# Design review of a minibinder against a bacterial HIT domain protein

A loop proline, with hydrophobic side chains nearby and an aspartate two residues along, marked the binding site on this bacterial HIT domain-containing protein. Every structure and binding verdict here was predicted from a modelled interface, not measured.

Target sequence: MTDCLFCKIVAGEVPADIVAQTEETVAFRDIAPQAPTHVLVVPRAHHEDVGALASAEPALLGRLFAAAADVARIEGLDGGYRLLTNTGRDAGQTVSHVHVHVLGGRPLGALA

Starting binder, 68 residues: GEEELYRLFLEVLAEEGLSYDEQTARYIFHVFMRRLRRSRRFRRRPGRGDPRFYRREFRRSVRAQLLR

Predicted structure:
Amino acid sequence: MTDCLFCKIVAGEVPADIVAQTEETVAFRDIAPQAPTHVLVVPRAHHEDVGALASAEPALLGRLFAAAADVARIEGLDGGYRLLTNTGRDAGQTVSHVHVHVLGGRPLGALA
Amino acid sequence: GEEELYRLFLEVLAEEGLSYDEQTARYIFHVFMRRLRRSRRFRRRPGRGDPRFYRREFRRSVRAQLLR
């Protein structure tokens, strides 16, 4: 947990470009954006991925996605947006702290 | 290129007494570079190829963001 990059961002120990926060979530810009809007929304509580979060705290999972939708609204994504979360190496997960990607601001390409 | 600047950033971290794992150090480096590239100082006087400019900017950012 203390070695988790996103836990450090949540704690304010590592700088990030914060977009929005709630008591339970933090939203910050991806450092290598793949779209005009690319924001990561994370729970403050550490869970490895969406499966772990869903098993341990299903209500928080709901609020995490609600926060992601709020980010899309804040970012002005009226034309649509994509929410996704990756689990494991094959999906490209490099930080083992669950995060929802909010992508938008242009037509988005194929899923995979 | 970017790897040379990253190594310079690591030197600045070490000078200031900080050590991070690779993933964290690279994340902070990219945040600093993104902010630097958007700054008026960089846009008016791009520091292309001058390690002294980047060392100074990294030192300023480390002190302002990581040592407060």
């Amino acid at each position: 947990m203390t070695d988790c990059l996103f836990c450090k961002i949540v704690a304010g120990e590592v700088p990030a470009d914060i977009v929005a926060q709630t008591e339970e979530t933090v939203a910050f810009r991806d450092i290598a954006p793949q779209a005009p809007t690319h924001v990561l929304v994370v729970p403050r509580a550490h869970h490895e991925d969406v499966g772990a979060l869903a098993s341990a705290e299903p209500a928080l999972l709901g609020r995490l996605f609600a926060a992601a939708a709020d980010v899309a609204r804040i970012e002005g994504l009226d034309g649509g947006y994509r929410l996704l979360t990756n689990t494991g190496r094959d999906a490209g997960q490099t930080v083992s702290h669950v995060h929802v990607h909010v992508l938008g601001g242009r037509p988005l390409g194929a899923l995979a | 290129g970017e790897e040379e600047l990253y190594r310079l950033f690591l030197e600045v971290l070490a000078e200031e007494g900080l050590s991070y794992d690779e993933q964290t150090a690279r994340y902070i480096f990219h945040v600093f570079m993104r902010r630097l590239r958007r700054s008026r100082r960089f846009r008016r006087r791009p520091g292309r190829g001058d390690p002294r400019f980047y060392r100074r900017e990294f030192r300023r950012s480390v002190r302002a963001q990581l040592l407060r």

The binder met the target mainly through its second helix. Binder Tyr27 lay against target Leu5, Ile9, Val14 and Ile31, while binder Ile28 and His30 touched target Val14 and Ile31, respectively. Leu66, on the binder's fourth helix, covered the proline, target Pro15.

At one end of the site, binder Asp21 and Thr24 made polar contacts with target Lys8, and binder Gln23 hydrogen-bonded to the backbone of target Thr94. At the other, binder Arg35 engaged target Ala16 and Asp17.

Each step mutated the best binder so far, called the reference, and was judged against it.

## The second helix and its surroundings

The predicted effect of Ile28Val with Leu66Met in step 1 was neutral. The smaller valine touched target Pro15 instead of Val14. Methionine did not keep leucine's hold on that proline, but binder Phe32 and Gln65 came into contact with it, perhaps compensating. Neither mutation was kept.

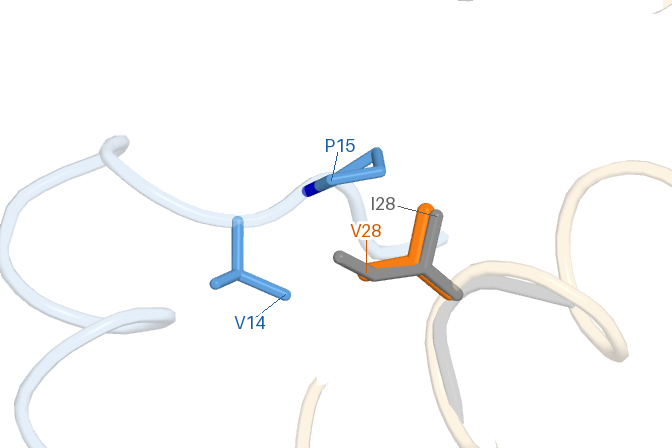
Ile28Val beside target Val14 and Pro15, with the old side chain gray, the new one orange and target residues blue. Dashes in these pictures mark polar contacts in a single prediction; the text goes by what most predictions agree on, which may be fewer bonds.

In step 2, Tyr27Met with His30Tyr made predicted binding far worse. The binder could no longer be placed reliably, so its new contacts were unknown. Removing the ring from the target's hydrophobic patch may have been responsible, as may the larger side chain next to target Ile31.

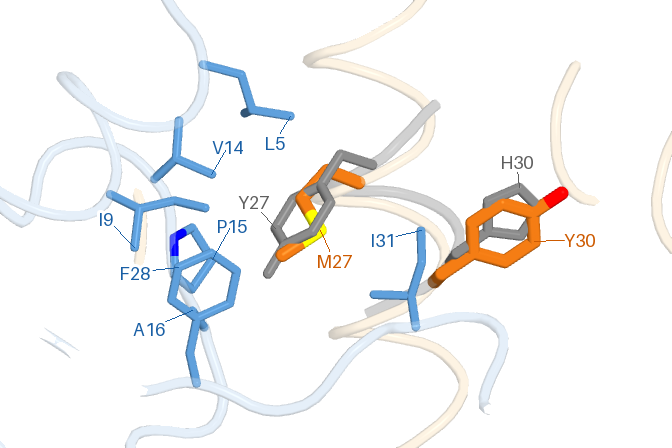
Tyr27Met and His30Tyr among target residues including Leu5, Ile9, Val14 and Ile31.

The Pro46Gly and Asp50Pro mutant of step 3 was expected to bind less avidly than the reference. Both positions lay in a binder loop with no lasting target contact, yet binder Phe32 replaced Leu66 against target Pro15. Glycine frees a backbone and proline restricts it, so a reshaped loop may have shifted the helices.

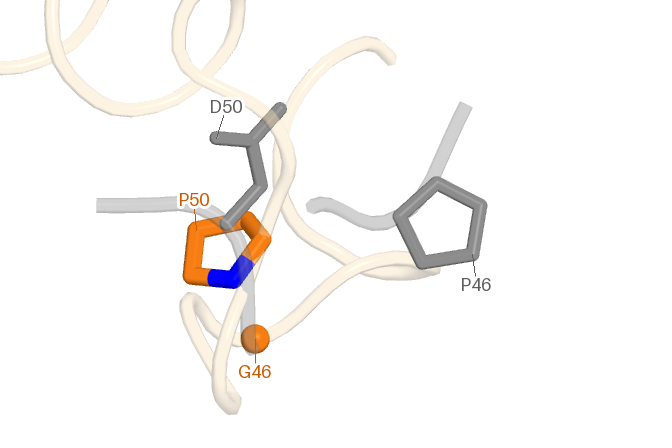
Pro46Gly and Asp50Pro, with the old binder laid onto the new pose and no target residue near enough to draw.

Step 4, Ile28Tyr with Arg35Lys, appeared to hurt modelled binding severely and left no dependable pose. It put a bulky ring where isoleucine had met target Val14, and shortened the side chain that had reached target Ala16 and Asp17. This step alone could not apportion the loss.

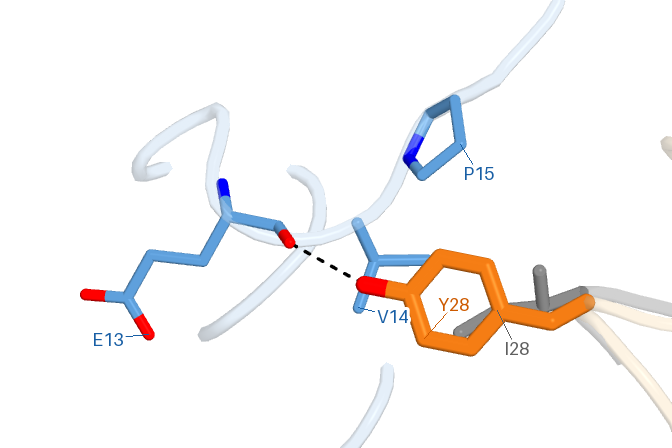
Ile28Tyr beside target Glu13, Val14 and Pro15.

Computation for Ser61Ala, step 5, gave essentially unaltered binding. Neither residue at this fourth-helix position engaged the target, so the hydroxyl seemed dispensable. The starting design remained the reference.

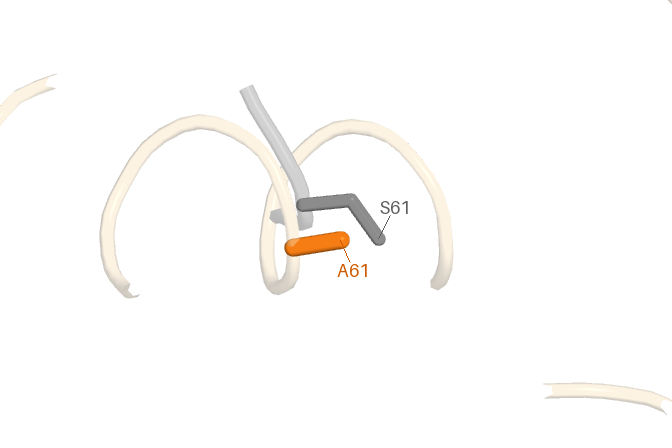
Ser61Ala, with no target residue close enough to show.

Step 6 altered the binder by Tyr27Ile and Leu66Asn, and its predicted grip was greatly loosened. No trustworthy pose emerged. Branched isoleucine may have been a poor substitute for a flat ring, and polar asparagine a poor cover for target Pro15, but their effects were not separated.

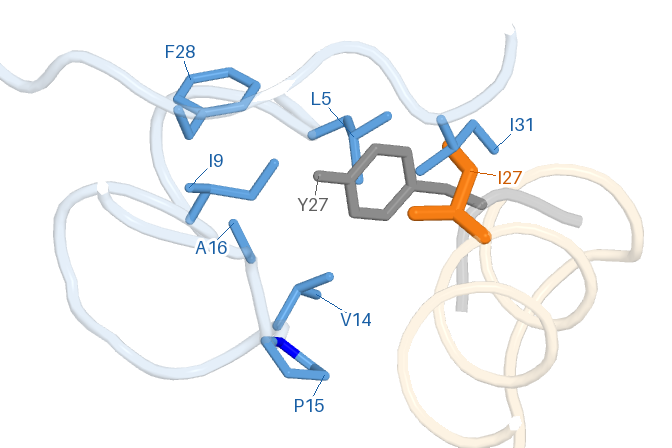
Tyr27Ile among target residues including Leu5, Ile9, Val14 and Ile31.

## The ends and flanks of the second helix

In step 7, the effect of Thr24Tyr with Val31Leu was a reduction in predicted binding. Tyrosine still touched target Leu5 and Lys8, but hydrogen-bonded to target Asp3 instead of Lys8. Leucine made fuller contact with target Pro15 and Ile31. Meanwhile binder Asp21 lost its salt bridge, and binder Ile28 and His30 came away from target Val14 and Ile31, suggesting that the added bulk displaced the helix.

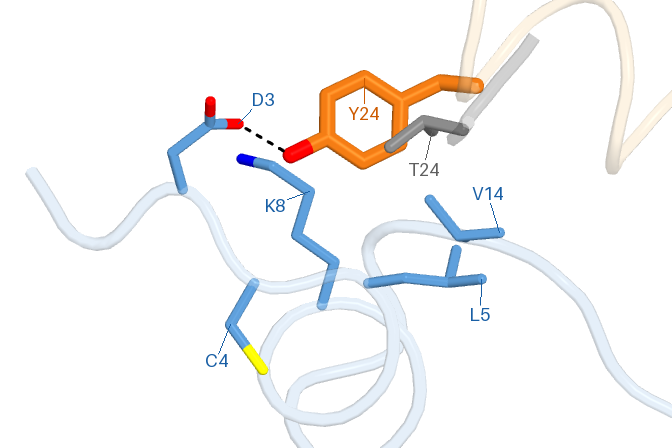
Thr24Tyr with target Asp3, Cys4, Leu5, Lys8 and Val14.

Leu36Ile with Arg45Ala, step 8, made the design bind better in the model. Neither binder position, one in the second helix and one in a loop, held the target before or after, so the contacts did not explain the gain. Both mutations entered the reference.

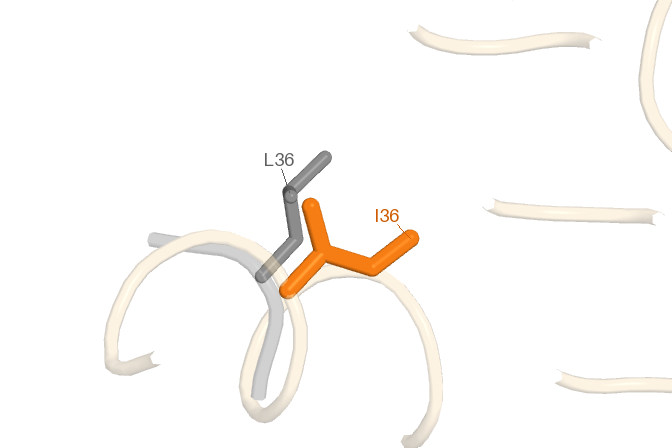
Leu36Ile, with no target residue within drawing distance.

The His30Trp and Arg35Glu mutant of step 9 was predicted to bind less avidly than this new reference. Tryptophan kept the contact with target Ile31, but glutamate lost arginine's hydrogen bond to the target Ala16 backbone and its salt bridge to Asp17, which probably repelled it. Binder Arg34, paired with that aspartate in the reference, also let go. Binder Ile28 and Leu66 left target Pro15, and binder Asp21 came near the like-charged target Asp3.

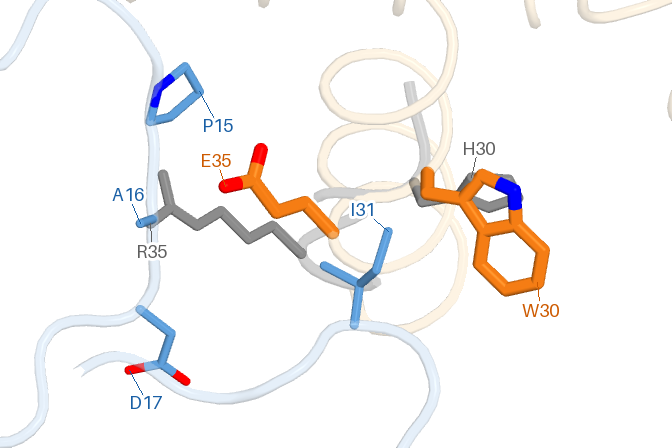
Arg35Glu and His30Trp with target Pro15, Ala16, Asp17 and Ile31.

Phe32Val with Arg34Lys, step 10, seemed to do great harm to computed binding. Lysine preserved the salt bridge to target Asp17, whereas valine lost phenylalanine's glancing contact with target Pro15. Binder Ile28 also left the proline, and binder Arg35 lost its backbone hydrogen bond. The phenylalanine may have braced its neighbours, although neither mutation was tested alone.

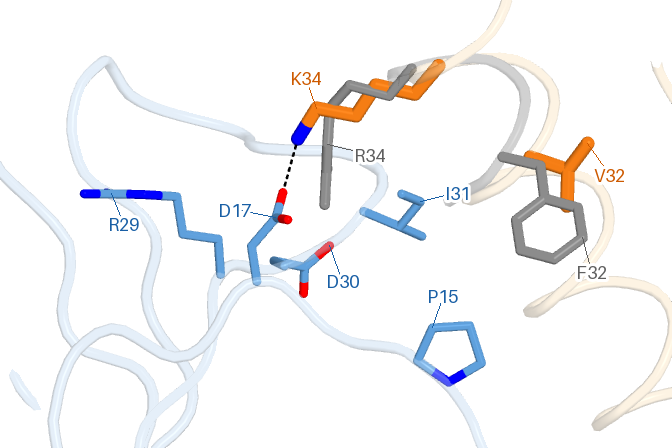
Arg34Lys and Phe32Val with target Pro15, Asp17, Arg29, Asp30 and Ile31.

For Tyr20Thr with His30Met, step 11, computed binding was about the same. The loop threonine gained a hydrogen bond to target Lys8, and both the methionine and binder Arg34 rested against target Ile31. Apparently offsetting this, binder Ile28, Arg34 and Arg35 lost their respective links to target Pro15, Asp17 and Ala16. The pair was not carried forward.

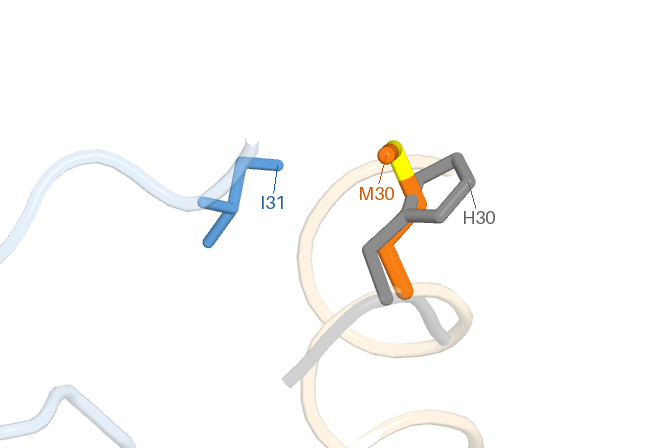
His30Met beside target Ile31.

Step 12 changed the binder by Ile28Tyr alone, and its modelled grip was sharply loosened. Isoleucine had fitted against target Val14 and Pro15, whereas tyrosine yielded no credible pose. Since valine had been tolerated in step 1, limited room was the likely cause. This mutation could by itself have accounted for step 4.

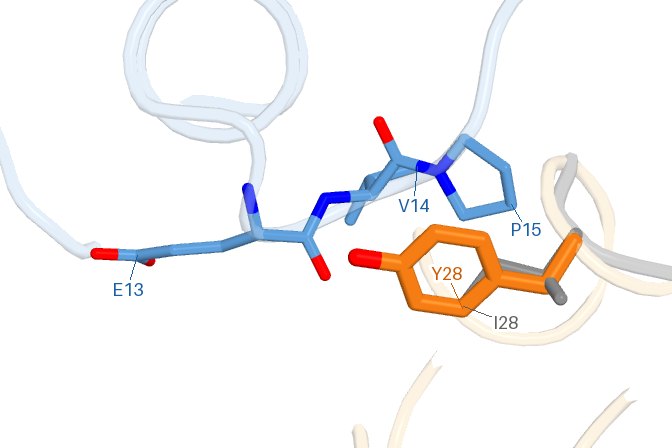
Ile28Tyr laid onto the earlier design's pose, beside target Glu13, Val14 and Pro15.

## The hydrophobic patch and outlying positions

The predicted effect of Tyr27His with Ala64Arg in step 13 was an improvement, and both were kept. Histidine retained target Leu5, Ile9 and Ile31, gave up Val14, and added a hydrogen bond to the backbone of target Pro15, presumably from a ring NH to the carbonyl. Binder position 64, in the fourth helix, stayed clear of the target. The new bond was thus a plausible explanation, though an indirect contribution from arginine remained possible.

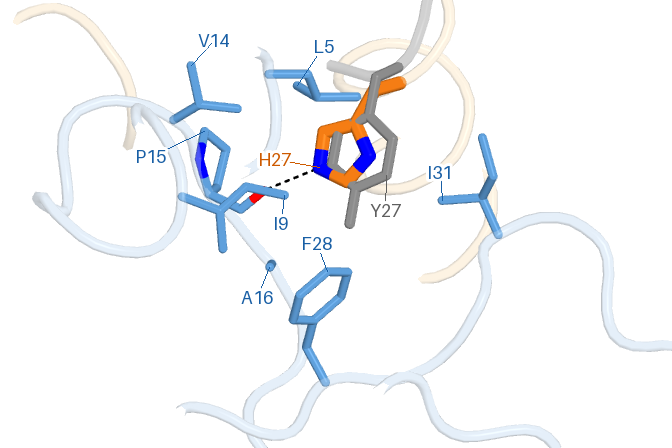
Tyr27His among target residues including Leu5, Ile9, Pro15 and Ile31.

In step 14, His27Trp made predicted binding better again. Tryptophan kept histidine's contacts, including the hydrogen bond to target Pro15, and also reached target Phe6 and Phe28. Its indole combines an NH donor with a broad hydrophobic face, which probably let it satisfy the backbone while filling more of the patch. This mutant became the reference.

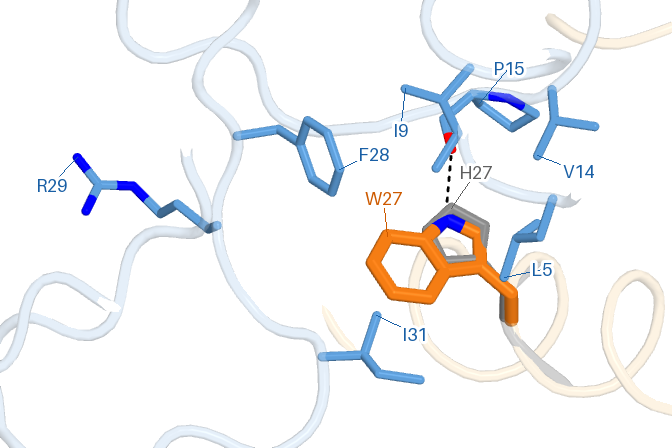
His27Trp among target residues including Leu5, Ile9, Pro15, Phe28 and Ile31.

The Arg38Gln and Pro46Gly mutant of step 15 was expected to bind much as the reference did, and was not retained. Neither the helix position nor the loop position had a stable target contact in either form. Tolerance of glycine here suggested that Asp50Pro, alone or in combination, had been the liability in step 3.

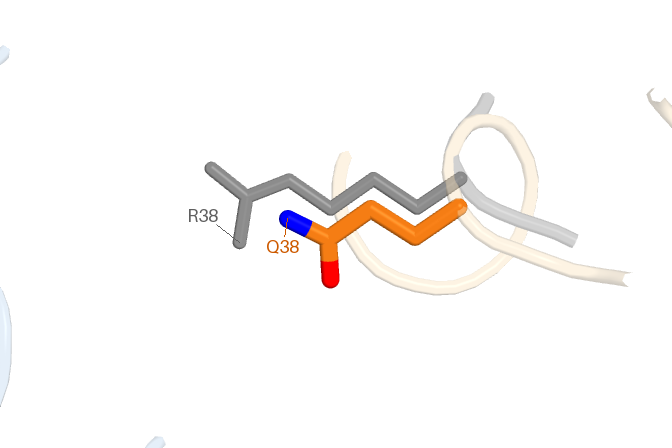
Arg38Gln, with no target residue near enough to appear.

## The polar edges and the centre

Step 16, Gln23Phe with Gln65His, appeared to hurt predicted binding. Phenylalanine kept target Leu5 and reached Val95, but could not make glutamine's hydrogen bond to the target Thr94 backbone. Binder Asp21 and Thr24 both released target Lys8, and Thr24 also left target Leu5. Histidine lost a faint contact with target Pro15 as binder Phe32 settled against it. The added hydrophobic contact seemingly did not repay the polar losses.

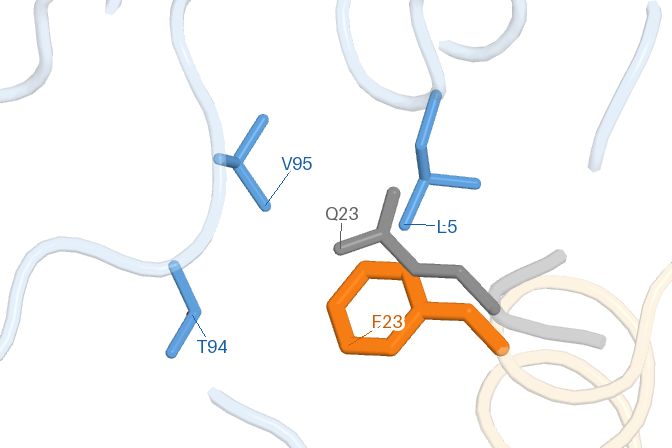
Gln23Phe with target Leu5, Thr94 and Val95.

Computation for Trp27Asp with Phe32Met, step 17, gave far weaker binding. The complex had no reliable arrangement. A short, charged side chain is costly to bury in a hydrophobic patch, making aspartate the likelier cause, although replacing the phenylalanine near target Pro15 may have added to the loss.

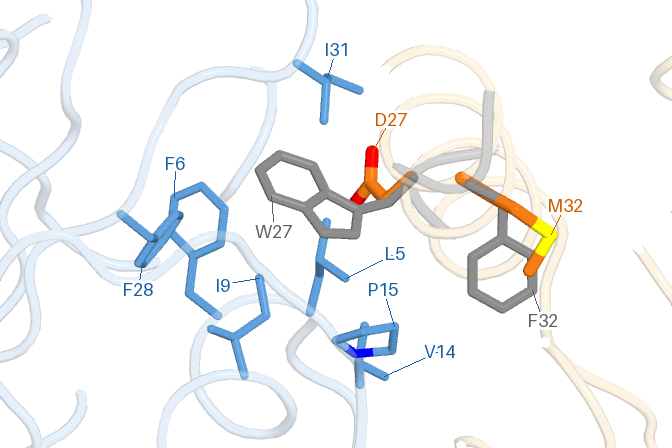
Trp27Asp and Phe32Met laid onto the earlier design's pose, with target residues including Leu5, Phe6, Pro15 and Phe28.

Step 18 altered the binder by Arg35Lys alone, and its predicted grip was loosened. Despite keeping the positive charge, lysine held neither the backbone of target Ala16 nor the side chain of Asp17. Bridging them apparently required arginine's reach and its flat, donor-rich guanidinium group.

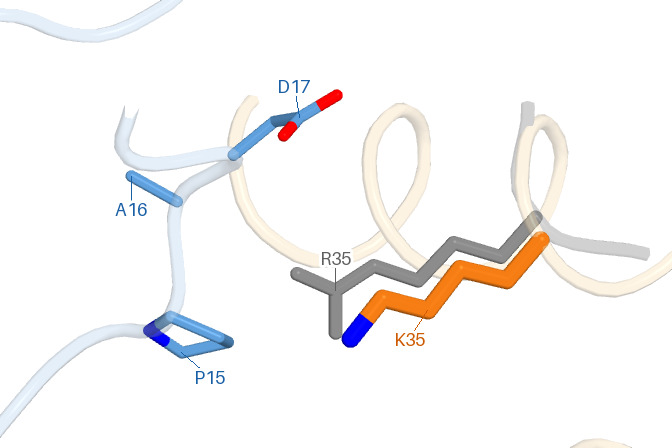
Arg35Lys beside target Pro15, Ala16 and Asp17.

In step 19, the effect of Trp27Tyr with Pro46Gly was a large reduction in predicted binding. Tyrosine regained target Val14 but lost Phe6, Phe28 and the hydrogen bond to Pro15. Binder Ile28 also left that proline, and binder Arg34 lost a hydrogen bond to the target Asp30 backbone. The loop glycine made no contact and had been tolerated in step 15, so the tyrosine was the probable cause.

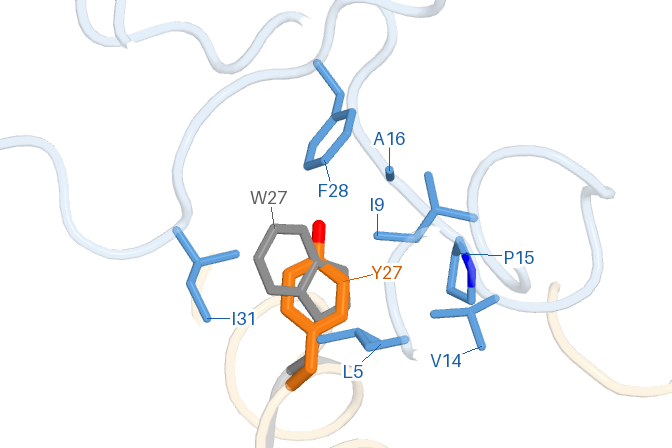
Trp27Tyr among target residues including Leu5, Ile9, Val14, Pro15 and Phe28.

## The whole interface

The best design was the reference established in step 14. It differed from the start by Tyr27Trp, Leu36Ile, Arg45Ala and Ala64Arg, and was predicted to bind far better, through a confidently modelled interface.

Final binder sequence: GEEELYRLFLEVLAEEGLSYDEQTARWIFHVFMRRIRRSRRFRRAPGRGDPRFYRREFRRSVRRQLLR

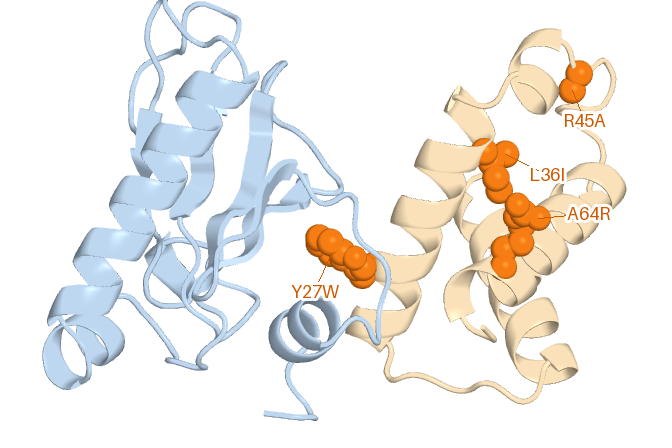
The final complex, with the target pale blue, the binder pale orange and side chains that differ from the start as orange spheres.

Above all, the predictions favoured an aromatic ring with an NH donor at binder position 27. Tryptophan served best, covering target Leu5, Phe6, Ile9, Phe28 and Ile31 while hydrogen-bonding to the Pro15 backbone. Beside it they favoured a compact aliphatic residue at binder position 28, against target Val14 and Pro15. Binder His30 and Leu66 completed this surface, and each accepted methionine within a paired mutation.

At the edges, the predictions favoured specific polar contacts. Binder position 35 called for arginine to span target Ala16 and Asp17, with binder Arg34 alongside reaching target Asp17 and the Asp30 backbone. At the opposite end, the preferred arrangement kept binder Asp21 and Thr24 on target Lys8, and binder Gln23 on the target Thr94 backbone.

The clearest predicted liabilities in the binder were tyrosine at position 28 and lysine at 35. Paired mutations also argued, less directly, against non-aromatic residues at 27, an acid at 35, large rings at 23 or 24, proline at 50 and the removal of Phe32. Extra bulk was favoured where it extended the existing contacts, and disfavoured where it came at the expense of the surrounding hydrogen bonds and salt bridges.